# Substitutions in a minibinder against an Acaryochloris FinO-like protein

The target was a fertility inhibition FinO-like protein from Acaryochloris, or possibly one domain of it.

Target sequence: MATAANIQITCKISEIPKSKIVNGLVEFYLTENNQAVIVRVKPKQFKKLTDHQFEYWAASIVGKLGPVNARGFELLNPGIQVYPRKPKAGEAPNPSSNQTNPPSTGKKNLTEGVHFG

Starting 90-residue minibinder: PPKLIITVTITEDGDDGDDDKDDDVIKEIASLLKKLIQLIFNKASKSKIKKVVKKLIDLLTKNGFEDLLAQLKEFVGGYPDLDIDDDKDQ

A model of the two together, with the target as the first chain:
Amino acid sequence: MATAANIQITCKISEIPKSKIVNGLVEFYLTENNQAVIVRVKPKQFKKLTDHQFEYWAASIVGKLGPVNARGFELLNPGIQVYPRKPKAGEAPNPSSNQTNPPSTGKKNLTEGVHFG
Amino acid sequence: PPKLIITVTITEDGDDGDDDKDDDVIKEIASLLKKLIQLIFNKASKSKIKKVVKKLIDLLTKNGFEDLLAQLKEFVGGYPDLDIDDDKDQ
Repeated sequence: MATAANIQITCKISEIPKSKIVNGLVEFYLTENNQAVIVRVKPKQFKKLTDHQFEYWAASIVGKLGPVNARGFELLNPGIQVYPRKPKAGEAPNPSSNQTNPPSTGKKNLTEGVHFG
Repeated sequence: PPKLIITVTITEDGDDGDDDKDDDVIKEIASLLKKLIQLIFNKASKSKIKKVVKKLIDLLTKNGFEDLLAQLKEFVGGYPDLDIDDDKDQ
């Protein structure tokens, strides 16, 4: 029995990619080995990368597999989700971070200043 | 520079209710698709790419995944010189 199914692609990033506006969409390329995943999202989706409060973050860009071409392949119907990540030793926060405490650990909402584990 | 991490997942319309057998096949299809993308991005030989594509076609055909088969064919159709036709060259 045939089932309706789709090939979903998830791309993980931790930097805001350079982008341009094309036909009302924010277009950017996720590049590796001279090939790229081509992403075109509505501006509201792209703002998820710039409007979050996480000091250390990563994002997943999820879409359906699109056709391969000379530059790589395109994601169809892409969406963006941003989430917090663990910092590496000595790592500076990602750009535009706000030094807010991570919201996922509520145990520290009363403690102030310097704290070590 | 940060490495691009690509993950492939097969999504289905609705839940079939109860069957782990499809889960194993779906995981294999996703793994082969990930391998195919990696081979293309690493500019692997056409022979290696063709082998993976043929495995995918066999799996998709055997298990009745006609929508995925069509999507695979559209994807690889943009890659030059992949002769995927099951023609037995002399």

## The site

The binder's first strand and the loop after it paired with target residues A4 to K12 through backbone hydrogen bonds. Its N-terminal loop lay against target E15, L30 and E32, while helices 1 and 3 covered a largely hydrophobic surface including target I7, V37, L65, P67, V68 and F73. All structures and binding effects described here were computed, not measured.

Each variant was compared with the parent sequence, meaning the best design up to that point.

## L4F, I5T and T11N

In the starting binder, loop residue L4 rested on target L30 and E32. On the strand, I5 touched target K12 and T11 touched target Q8. The variant's predicted interaction gained strength over the parent sequence, and all three substitutions were kept.

F4 reached target T31 as well as L30 and E32, and N11 hydrogen-bonded to target Q8. T5 lost its packing but kept the backbone pairing. The broader ring and the new polar contact may both have helped, but their effects could not be separated.

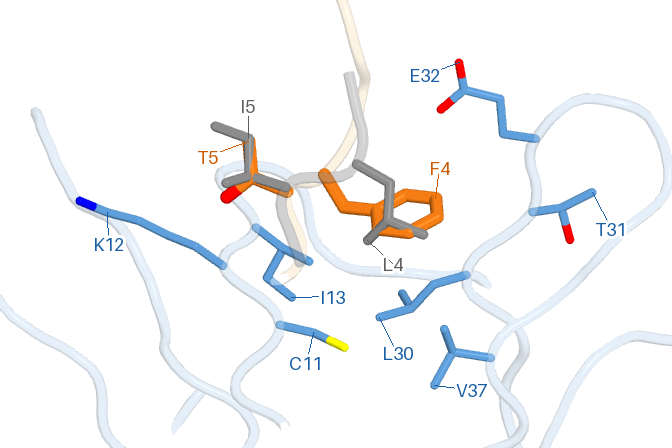
L4F and I5T near target K12, L30, T31 and E32, with old side chains in gray, new ones in orange and target residues in blue. Each close-up shows one of several predicted models, with close polar atoms joined by dashes; a bond that most other predictions lack is treated as absent in the text.

## F4N and E12V

Binder F4 lay across target L30, T31 and E32, and strand residue E12 touched target T3. Relative to the parent sequence, F4N with E12V weakened the modelled association, and neither was retained.

Both new residues only grazed the target. Small, polar asparagine probably could not replace a ring against target L30, although E12V may have contributed.

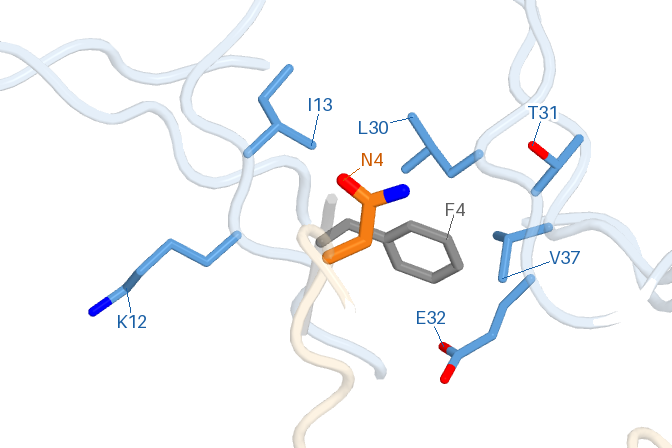
F4N beside target L30, T31, E32 and V37.

## I6L, D67H and L72M

Binder strand residue I6 contacted target F73. In helix 3, D67 skimmed target T3 to A5, and L72 skimmed target I7. In predicted binding, the advantage went to the parent sequence, which stayed in place.

L6 reached target I9 and C11 as well as F73, H67 remained peripheral, and M72 made no lasting contact. Binder Q71 lost its hydrogen bond to the target A5 backbone, a possible cost, but these mixed changes offered no clear explanation.

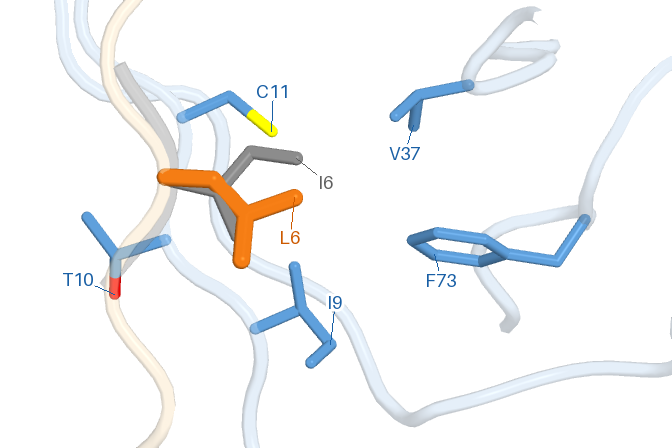
I6L near target I9, C11 and F73.

## F4Y, T5E and I6M

Binder F4 covered target L30 to E32, T5 paired with the target K12 backbone, and I6 touched target F73. As a result of these substitutions, computed affinity was neither clearly gained nor lost, so the parent sequence stood.

Y4 sat against target C11, L30, E32 and V37, E5 kept the pairing, and M6 met target I9 and F73. The variant preserved an aromatic ring, a backbone bond and a hydrophobic side chain, which probably accounted for the tolerance.

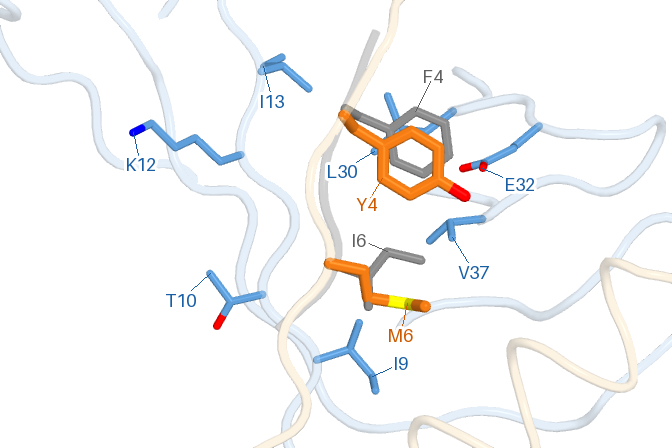
F4Y and I6M with target I9, L30, E32 and V37.

## I10V and I37L

Binder strand residue I10 lightly touched target A5 to I7, and I37 in helix 1 leaned on target F73. With both substitutions applied, predicted binding went down, and the variant was dropped.

L37 still met target F73, whereas V10 brushed only target N6, and neighbouring N11 stopped packing against target Q8. Shortening residue 10 may have loosened this end of the strand, though it was not tested alone.

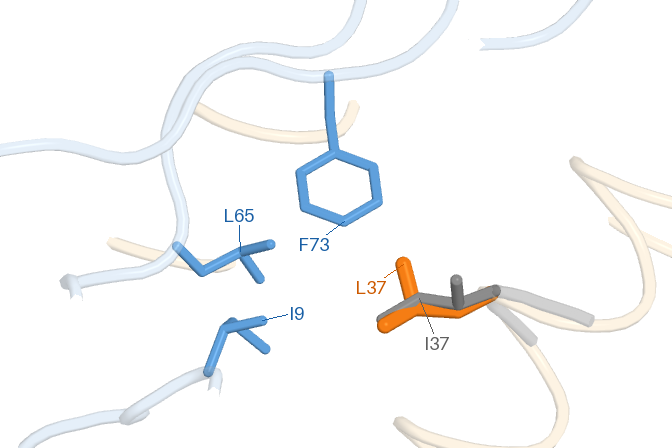
I37L near target I9, L65 and F73.

## P1S and E12I

The binder's terminal P1 had no stable target contact, and E12 rested on target T3. The modelled interaction gained strength over the parent sequence, and this variant replaced it.

S1 packed against target T31 and hydrogen-bonded to its backbone, while binder P2 settled onto target E15, P17 and L30. I12 only skimmed target T3 to A5. Better seating of the N-terminus was a plausible cause, although isoleucine's preference for strands could also have helped.

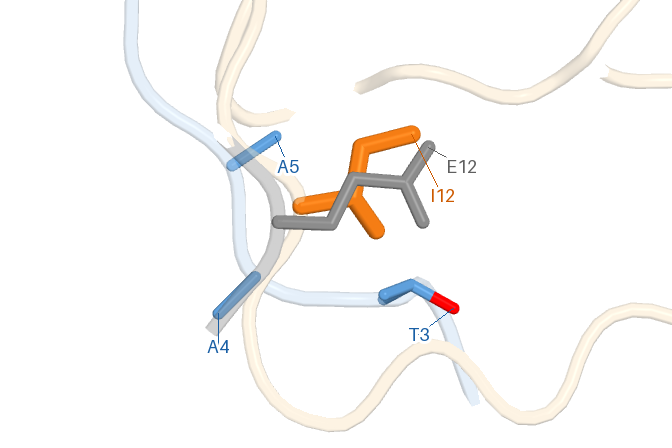
E12I beside target T3, A4 and A5.

## I37T, I40R and D67E

In binder helix 1, I37 contacted target F73 and I40 grazed target Q35 and V68. Binder D67 hydrogen-bonded to the target A5 backbone. Relative to the parent sequence, the substitutions weakened the predicted association and were discarded.

R40 formed hydrogen bonds to target Q35 and N69, and E67 kept its bond. However, T37 lost target F73, and binder L68 and F75 lost contacts too. The new polar bonds apparently did not repay the loss of hydrophobic packing.

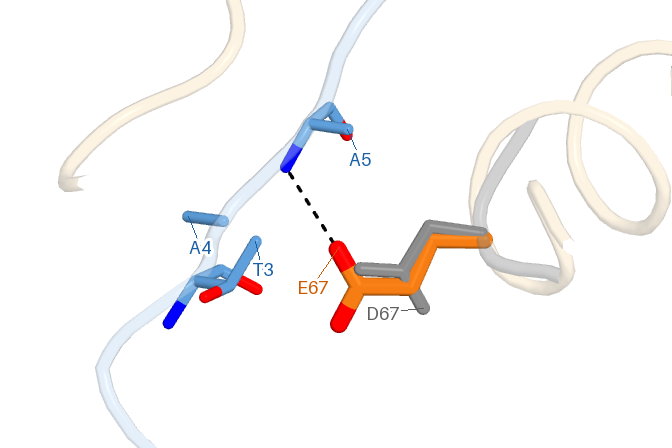
D67E near target T3, A4 and A5.

## F4T, K43D and Y79Q

All three positions lay in binder loops: F4 covered target L30 to E32, K43 hydrogen-bonded to the target N33 backbone, and Y79 touched target V68. In computed binding, the parent sequence held a large advantage and was retained.

The binder shifted on the target. T4 touched target C11 and L30, but binder S1 lost target T31 and P2 lost target P17. D43 made no steady contact, while Q79 still met target V68. Removing the ring may have unseated the N-terminal loop, and an acid near target E32 could have added repulsion.

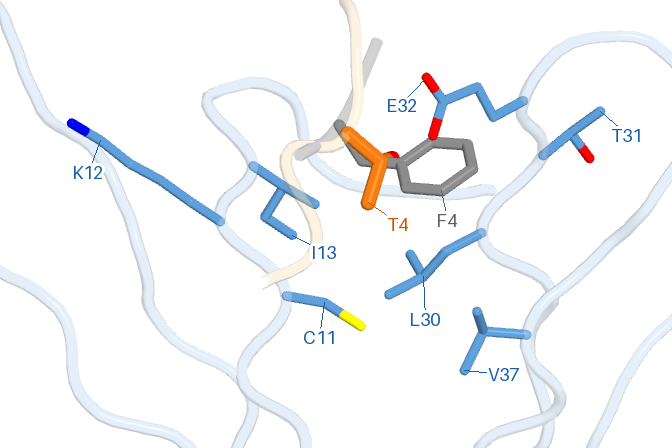
F4T among target C11, L30, T31, E32 and V37.

## D24R, I29V and D67E

D24 and I29 in binder helix 1 had no stable target contacts, while D67 bonded to target A5. Expected affinity was essentially neither gained nor lost, and the variant was not adopted.

R24 and V29 stayed off the interface, and E67 kept the bond while touching target A4. This suggested that the earlier loss with D67E owed more to I37T or I40R.

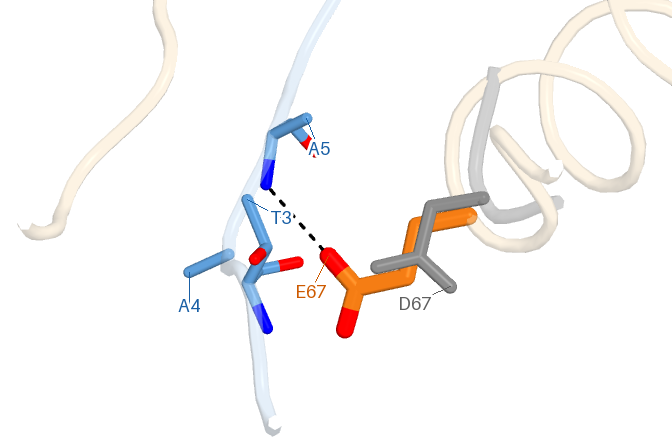
D67E alongside target T3 to A5.

## T7S and D16A

Binder T7 paired with target T10, and loop residue D16 had no regular partner on the target. With these substitutions applied, predicted binding stayed about flat, leaving the parent sequence unchanged.

S7 kept the pairing and A16 remained out of contact. Because the bond ran between backbones, threonine's methyl group was probably dispensable.

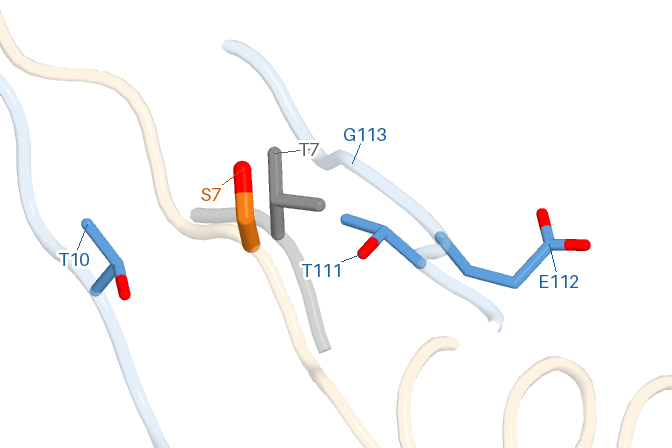
T7S near target T10 and T111 to G113, with the old binder laid onto the new pose.

## L33A and E74K

L33 in binder helix 1 pressed on target I7, and E74 in helix 3 grazed target P67. The variant's modelled interaction roughly kept the strength of the parent sequence, and it was not carried forward.

A33 and K74 touched those same partners only lightly. Binder L68 also lost target I7, but Q71 packed there and bonded to the target L65 backbone. That rearrangement may have compensated for the smaller side chain.

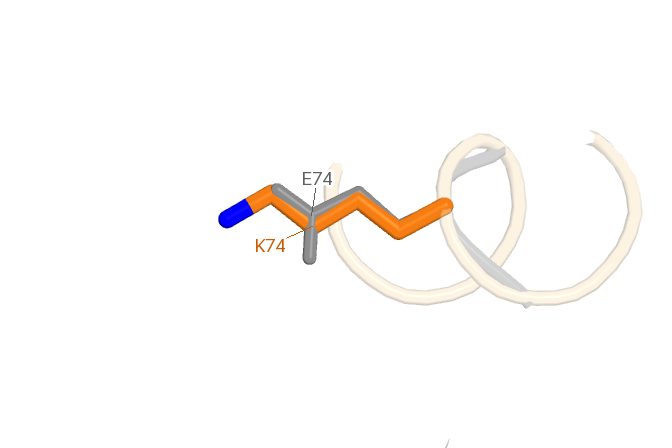
E74K with the old binder laid onto the new pose and no target residue close enough to draw.

## K21Y, F41L and K43N

Binder loop residue K21 had no steady target contact. F41 in helix 1 lay against target E32, Q35, A36, V37 and F73, and both it and K43 hydrogen-bonded to target N33. Relative to the parent sequence, these substitutions strengthened the predicted association, and all were carried forward.

L41 kept the same packing partners, N43 rested on target Q35, and Y21 brushed target T3. Both bonds to target N33 disappeared. Leucine may have fitted this patch more comfortably, but the contacts did not establish which substitution helped.

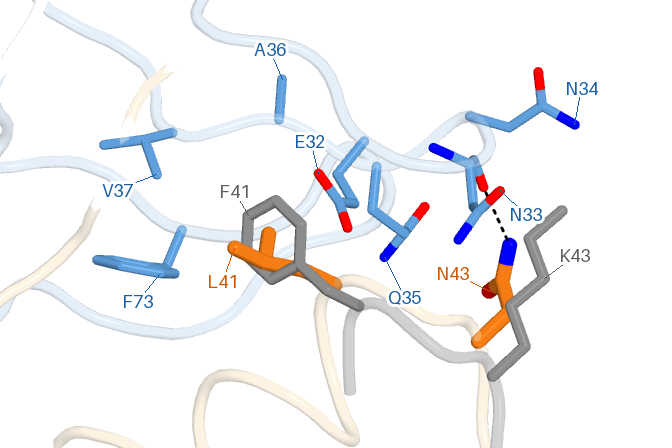
F41L and K43N against target E32 to V37 and F73.

## K3N, D20K and L60F

Binder K3 skimmed target K12, I13 and E15, while loop residue D20 and helix 2 residue L60 made no lasting contacts. In predicted binding, the comparison was about a tie, so the parent sequence remained.

N3 touched the target's terminal G117, and K20 and F60 stayed off the interface. Contact with a possibly mobile chain end probably offered little.

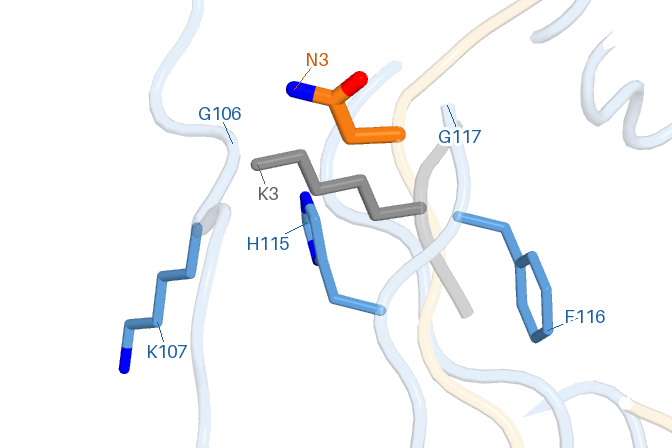
K3N near target H115, F116 and G117.

## D18G, I37L and V76L

Binder I37 contacted target F73, whereas loop residue D18 and helix 3 residue V76 had no stable target partners. Computed affinity showed no real gain or loss, and the substitutions were not kept.

L37 met target L65 and F73, L76 grazed target V68, and G18 stayed out of contact. Leucine appeared an adequate hydrophobe at position 37, making I10V the likelier cause of the earlier loss with I37L, although the parent sequence had since changed.

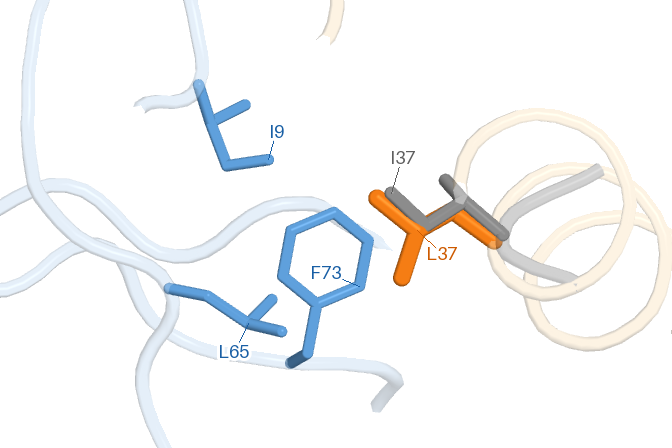
I37L beside target I9, L65 and F73.

## F4G, T7E and D67S

Binder F4 covered target L30, T31, E32 and V37, T7 paired with target T10, and D67 bonded to target A5. With all three substitutions applied, predicted binding went down, and the variant was set aside.

G4 left its patch and only brushed target K12. E7 and S67 kept their hydrogen bonds, and E7 added a salt bridge to target K12. Losing the aromatic packing probably outweighed that charge pair.

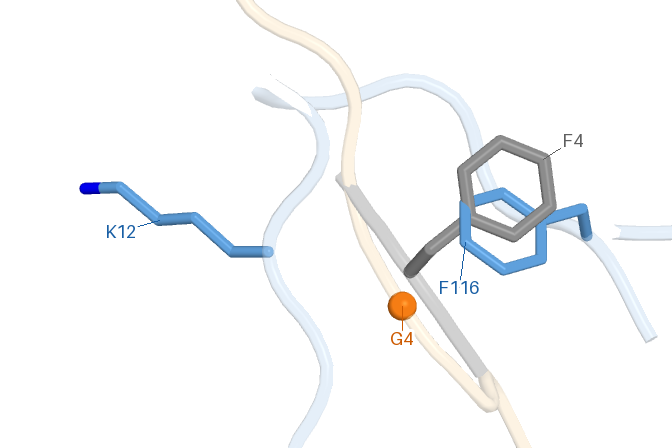
F4G near target K12 and F116, with the old binder laid onto the new pose.

## N11R, L33K and L41H

Binder N11 hydrogen-bonded to target N6 and Q8, L33 touched target I7, and L41 covered the patch around target V37 and F73. The variant's predicted interaction lost a great deal of strength against the parent sequence, which was kept.

The binder could not be placed reliably, so no new contacts could be read. Since alanine had been tolerated at position 33, losing that leucine seemed an insufficient explanation. Putting charged lysine and polar histidine against hydrophobic target residues was a likelier cause, though N11R may have contributed.

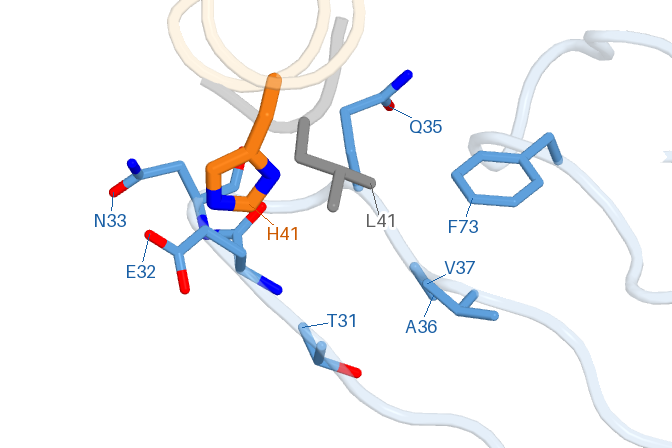
L41H near target E32, Q35, V37 and F73, with the variant laid onto the earlier design's pose.

## The final design

The best design came from the K21Y, F41L and K43N variant and also carried P1S, L4F, I5T, T11N and E12I. It was predicted to bind far better than the starting design, with a confidently modelled interface.

Final sequence: SPKFTITVTINIDGDDGDDDYDDDVIKEIASLLKKLIQLILNNASKSKIKKVVKKLIDLLTKNGFEDLLAQLKEFVGGYPDLDIDDDKDQ

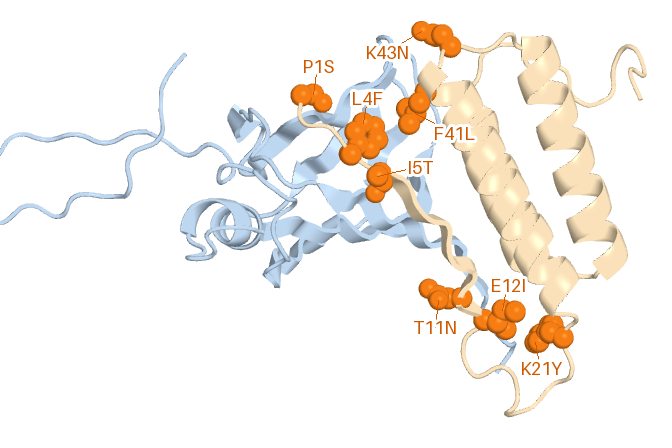
The final complex, with the target in pale blue, the binder in pale orange and side chains that differ from the start as orange spheres.

## What this target wants from a binder

The predictions favored backbone pairing of binder positions 5, 7, 9, 11 and 13 with target K12, T10, Q8, N6 and A4. Side chains at 5 and 7 appeared permissive, while asparagine at 11 added a bond to target Q8. They also favored an aromatic residue at binder position 4 against target L30 and E32, with S1 and P2 seating the adjacent loop.

On the binder's helices, the favored pattern was isoleucine or leucine at 37 against target F73, leucine at 41 against target V37 and F73, L68 on target I7, and F75 across target L65, P67 and V68. Binder D67 and Q71 supplied hydrogen bonds to the target backbone.

The predictions argued against small, nonaromatic residues such as glycine, threonine or asparagine at binder position 4, polar or charged residues at 33, 37 and 41, and possibly a shorter side chain at 10. Added hydrogen bonds or a salt bridge did not rescue variants that lost hydrophobic packing at 4 or 37. Because every variant combined substitutions, these preferences for single positions remain inferences.